# Shaping a nanobody against YwmC

Near the end of the target chain, a leucine sits beside a methionine, making a greasy spot on a largely polar stretch of helix. The target is YwmC, an uncharacterized protein from Bacillus subtilis, and the binder is a 116-residue nanobody. All structures and binding effects here come from computation, and none is an experimental finding.

Target sequence: AEKTETEAKAPANVAVLLDASGSMAKRIDGVSKFNSAKKEISKFASSLPEGTQVKMSVFGSEGNNKNSGKVQSCEAIRNVYGFQSFNEQSFLNSLNTIGPTGWTPIAKALNEAKSSFDQLDAKGEKVVYLLTDGEETCGGNPIKTAKELQKDNITVNVIGFDYKEGYKGQLNAIAKVGGGEYFPAYTQKDVEKIFTQQSLMLSK

Starting nanobody: EVQLVESGGGLVQPGRSLTLSCAASGFTTGILGAGWYRQAPGKQRELVAAILRSVTKYADSVKGRFTISRDNAKNSIYLQMNSLRPEDTALYYCAAREYGGRRDYWGQGTQVTVSS

At each step, a script mutates the best design so far, called the template. Residues are numbered sequentially along each chain, without an antibody numbering scheme. Mutations always belong to the binder, whose three binding loops are CDR1, CDR2 and CDR3.

## Step 1: T28G+R53Y+S54D

Per the model, binding after T28G+R53Y+S54D moves downward relative to the starting design. The mutations remove a CDR1 side chain and make CDR2 more negative. Neither design can be placed reliably on the target, so contacts cannot explain the drop.

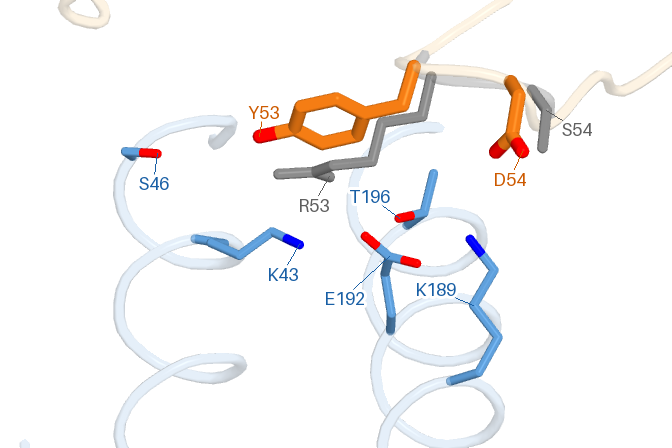
R53Y and S54D, with old side chains in gray, new ones in orange, and target residues including K43, E192 and T196 in blue. Here and below, any dashes link polar atoms that lie close in one sampled model; only those that persist from model to model count as bonds in the text.

## Step 2: L32N+K57L+R103L

With L32N+K57L+R103L, the nanobody likely ranks below the template. CDR1 trades a leucine for a polar amide, while CDR2 and CDR3 each trade a positive charge for leucine. The pose stays uncertain, and no single mutation can be blamed.

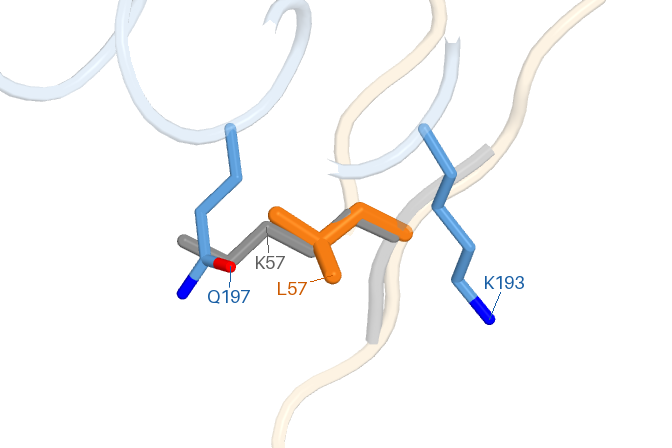
K57L near target K193 and Q197, with the old binder laid onto the new pose.

## Step 3: R53K+V55Q+R102F

The model suggests that R53K+V55Q+R102F leaves affinity lower than before. CDR2 keeps its charge but loses a small hydrophobic residue, and CDR3 gains an aromatic ring. No dependable binding mode emerges.

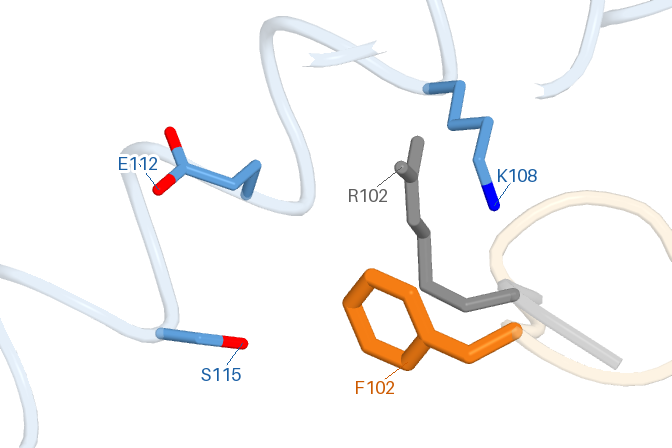
R102F near target K108, E112 and S115, with the old binder overlaid on the new pose.

## Step 4: R97Q+R102S+D104N

In the R97Q+R102S+D104N variant, the predicted interaction is weakened. Three charged CDR3 residues become neutral and polar, but without a trustworthy pose the cause remains open.

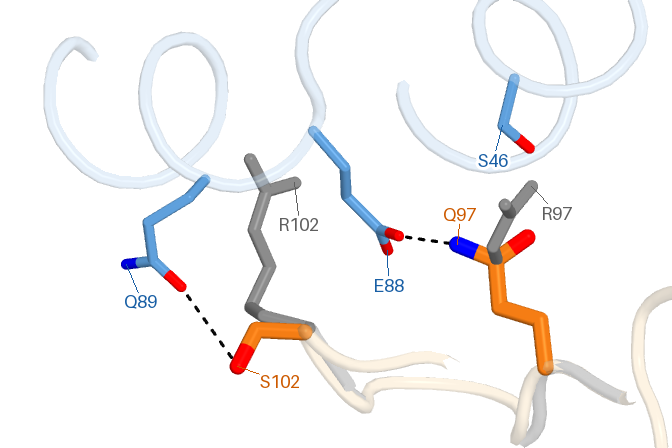
R102S and R97Q with target S46, E88 and Q89, the old binder superimposed on the new pose.

## Step 5: D104H

Modelled binding moves downward after D104H. This lone mutation hints that CDR3 is better off with a small acid here than with histidine, although the binder's placement is still unresolved.

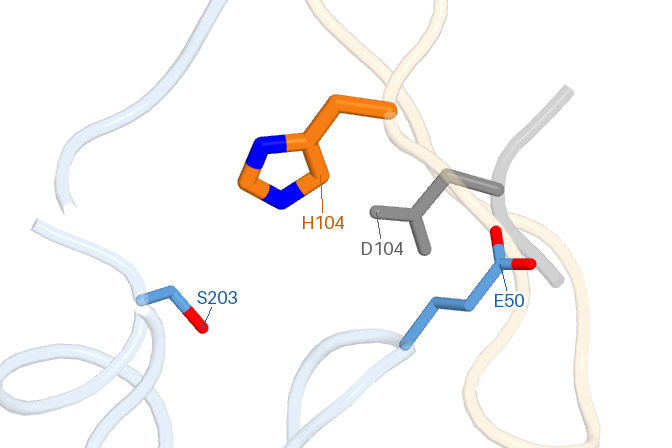
D104H with target E50 and S203.

## Step 6: R97L

With R97L, the binder is expected to rank below the template. Leucine lacks arginine's charge and side-chain hydrogen bonding, either of which might matter in CDR3. There are no reliable contacts to check this against.

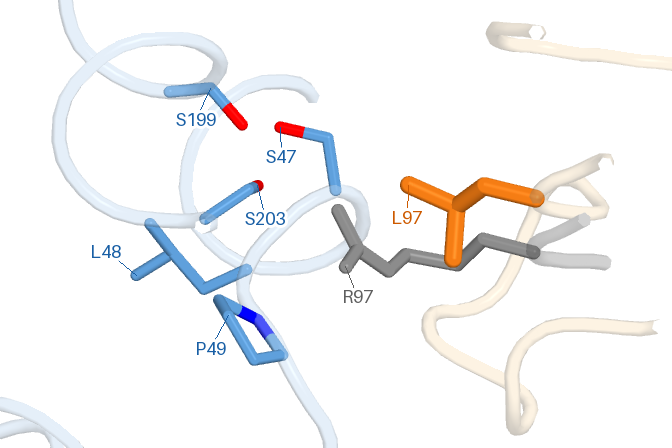
R97L with target S47, L48, P49, S199 and S203.

## Step 7: V55I+K57L+D104Y

The model suggests that V55I+K57L+D104Y leaves affinity about where it was. CDR2 becomes greasier and CDR3 swaps an acid for an aromatic residue, yet the pose remains unsettled. The effects could be small or could cancel, and the starting design stays the template.

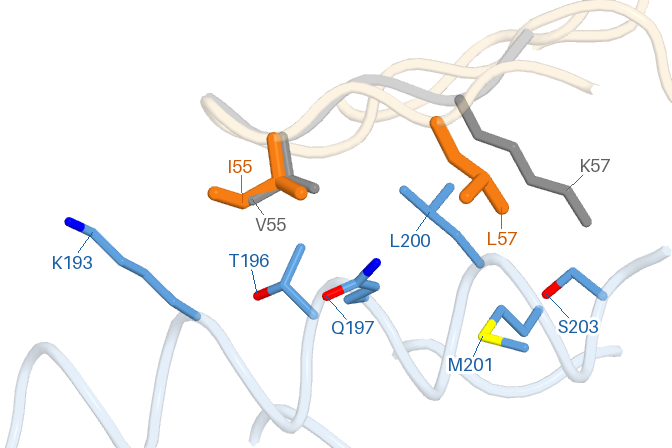
V55I and K57L with target residues including T196, Q197, L200 and M201.

## Step 8: G33F+V55I+Y99R

In the G33F+V55I+Y99R variant, the predicted interaction is greatly strengthened, and a well-defined pose appears for the first time. In CDR1, F33 lays a ring against target L200 and S203, where glycine had no side chain to offer. In CDR2, I55 rests on target T196, Q197 and L200. R99, in CDR3, makes no lasting contact.

Covering the target's L200 with hydrophobic side chains plausibly anchors the binder, though this step cannot divide the credit. All three mutations enter the template.

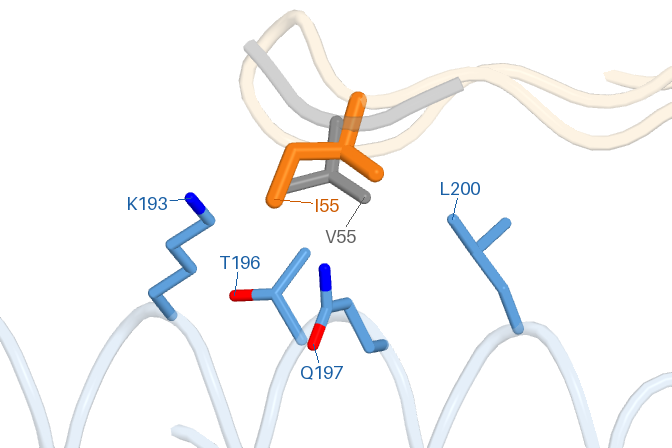
V55I with target K193, T196, Q197 and L200.

## Step 9: R53S

Per the model, R53S moves binding downward from the new template. The binder's R53, in CDR2, lies against target K43 and E192 and hydrogen bonds to T196, whereas serine keeps no steady contact. Arginine's reach seems worth the cost of sitting near the positive K43. Elsewhere, binder R97 loses its hydrogen bond to the backbone of target S47.

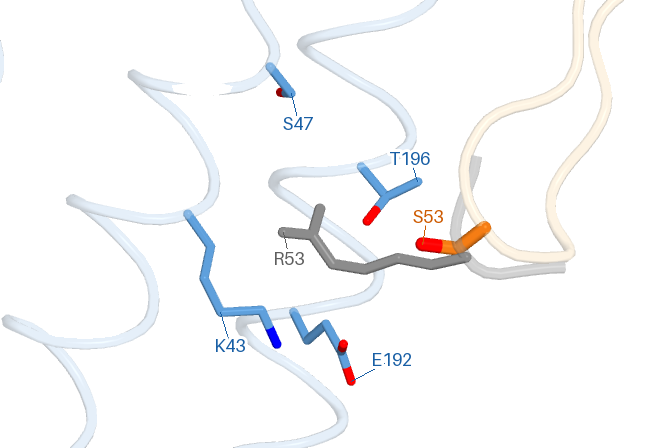
R53S with target K43, S47, E192 and T196.

## Step 10: L32H

With L32H, the nanobody likely ranks below the template. Both leucine and histidine at this CDR1 position touch target S47, so the local contact explains little. Farther away, binder R97 loses contact with target L48 and P49, and binder G101 loses its backbone hydrogen bond with target S46. The ring may unsettle CDR3, at a cost that new contacts from framework Q39 do not repay.

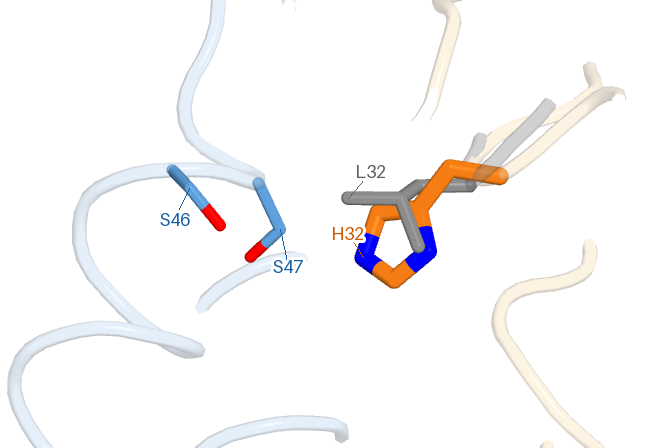
L32H with target S46 and S47.

## Step 11: A50Y+R97I+D104K

The model suggests that A50Y+R97I+D104K leaves affinity far lower than before, and the defined pose is lost. In the template, R97 hydrogen bonds to target S203 and the backbone of S47 and L48, while binder D104 hydrogen bonds with target E50. Isoleucine cannot make arginine's bonds, and lysine reverses aspartate's charge.

In CDR2, A50 only grazes target L200, and a tyrosine may be too bulky there. Any of the three could contribute to the loss.

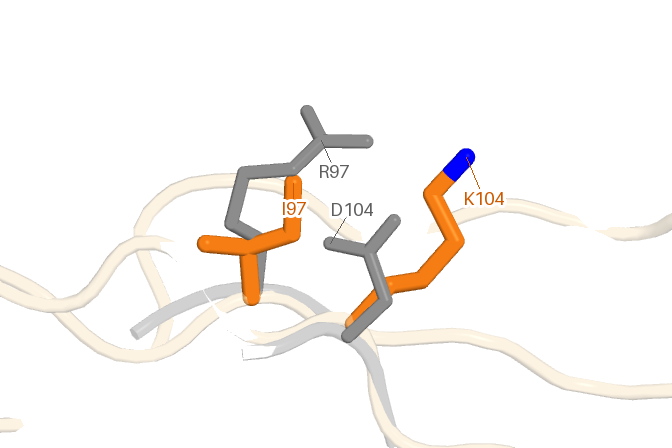
R97I and D104K, with the old binder laid onto the new pose and no target residue near enough to draw.

## Step 12: G101S

In the G101S variant, the computed interaction is strengthened. Glycine's backbone hydrogen bond with target S46 disappears, and serine finds no steady partner, but the pose shifts. Framework Y37 now hydrogen bonds to the backbone of target S203, and binder R102 settles against target S46 and F86.

The benefit looks indirect, perhaps because serine, being less flexible than glycine, favors a different CDR3 shape. G101S is carried forward.

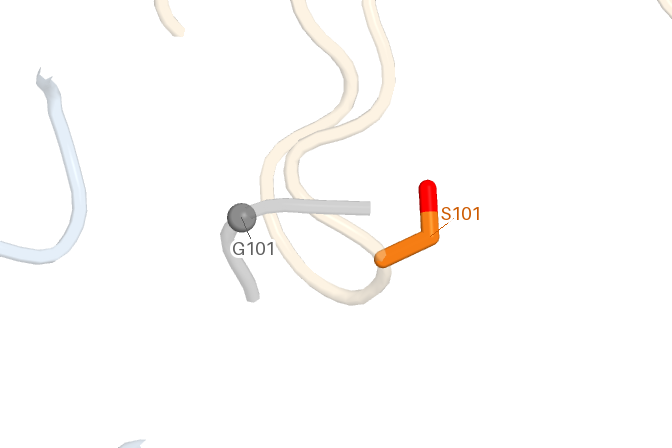
G101S, with the old binder overlaid on the new pose and no target residue within drawing range.

## Step 13: I55V

Predicted binding moves downward after I55V, which undoes one mutation from step 8. Isoleucine touches target K193, T196, Q197 and L200, while valine, a carbon smaller, reaches only T196 and L200. The hydrogen bond from binder Y37 also goes. This isolates a benefit of isoleucine in the current template, probably from covering more of the helix.

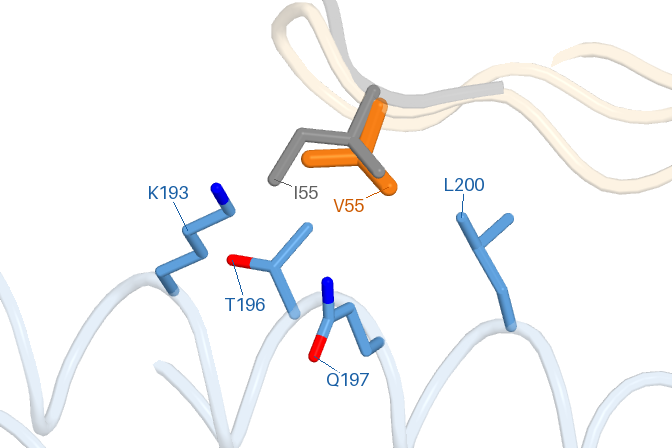
I55V with target K193, T196, Q197 and L200.

## Step 14: D104K

With D104K, the binder likely ranks far below the template. D104 sits close to the target's E50, so reversing its charge might look attractive. However, its side chain hydrogen bonds to E50's backbone, and its own backbone bonds to E50 in return.

Lysine instead forms a salt bridge with target E5. The pose shifts, and binder F33 and Y37 lose their contacts with target S203. In this binding mode, aspartate's hydrogen bonds appear to outweigh the repulsion.

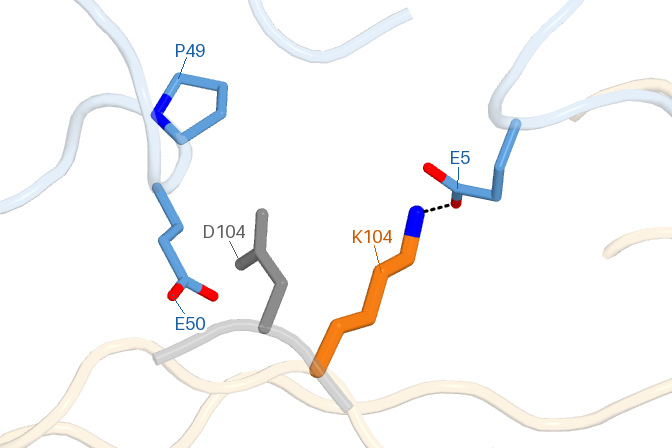
D104K with target E5, P49 and E50.

## Step 15: L32N+K57M+R103P

The model suggests that L32N+K57M+R103P leaves affinity higher than before. In CDR2, M57 keeps lysine's contacts with target L200 and M201 and adds K204. A flexible, uncharged chain plausibly suits a greasy patch bordered by a positive residue.

The other two positions loosen their contacts. Binder N32 just brushes target S46 and S47, where leucine leaned on S47, and binder P103 only skims the target's E50, which arginine lay against. Proline may stiffen CDR3, but the individual effects cannot be separated. All three join the template.

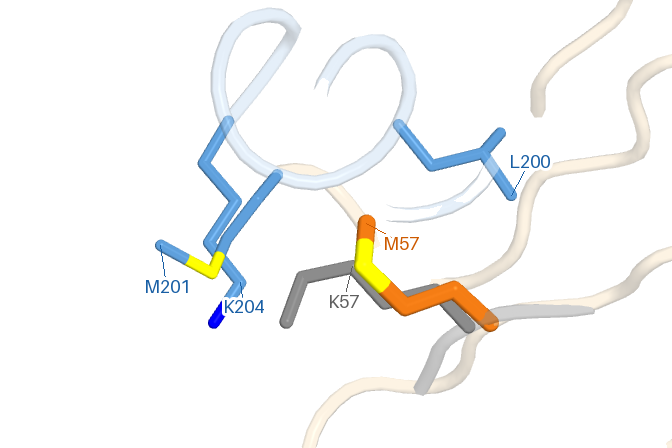
K57M with target L200, M201 and K204.

## Step 16: S101Y

In the S101Y variant, the predicted interaction is roughly preserved. The template's CDR3 serine makes only glancing contact with target S46, F86 and N87. Tyrosine lies against target E50, T52, S85 and F86, hydrogen bonds to the backbone of G51 and T52, and restores the backbone bond with S46.

Losses elsewhere may offset these gains, as binder Q44 lets go of target E7 and binder L52 leaves target S47. The template keeps its serine.

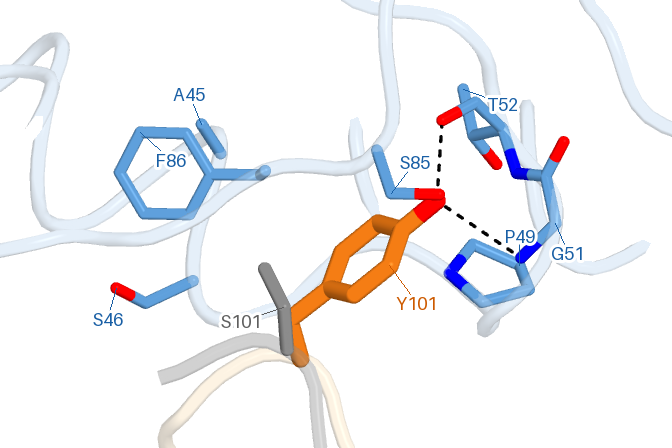
S101Y with target residues including S46, G51, T52, S85 and F86.

## The resulting design

The best design comes from step 15 and carries L32N+G33F+V55I+K57M+Y99R+G101S+R103P. It is predicted to bind far better than the start, with a confidently modelled interface.

Final sequence: EVQLVESGGGLVQPGRSLTLSCAASGFTTGINFAGWYRQAPGKQRELVAAILRSITMYADSVKGRFTISRDNAKNSIYLQMNSLRPEDTALYYCAARERGSRPDYWGQGTQVTVSS

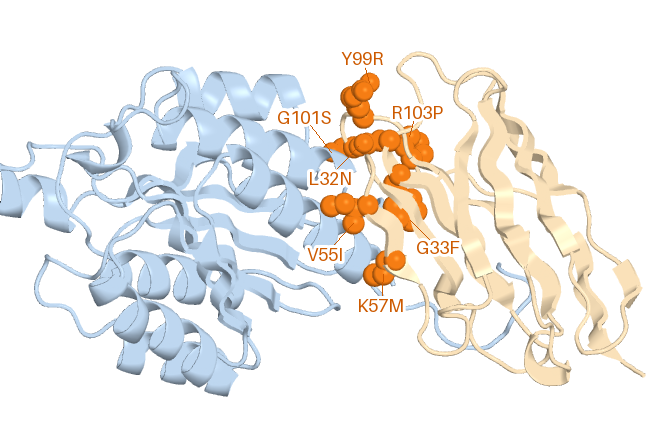
The whole final complex, with the target in pale blue, the binder in pale orange and side chains that differ from the start as orange spheres.

## What YwmC wants from a binder

The predictions favor hydrophobic cover around the target's L200. The binder supplies it with an aromatic F33, aliphatic L52 and I55, and a flexible M57. Of these, only position 55 is tested alone, and there isoleucine outranks valine. Framework Y37 and L47 extend the interface to target S203 and K204.

Around that patch, the predictions favor side chains that reach specific hydrogen-bond partners: a long arginine at binder position 53 for target T196, another at 97 for target S203 and the S47 backbone, and an aspartate at 104 for the backbone of target E50. At binder position 101, serine is preferred to glycine, and tyrosine's extra contacts bring no clear gain.

The model disfavors shortening binder R53 to serine, making position 97 aliphatic, putting histidine at 32 and, especially, putting lysine at 104. Before removing an apparent charge clash with this target, check which hydrogen bonds would leave with it.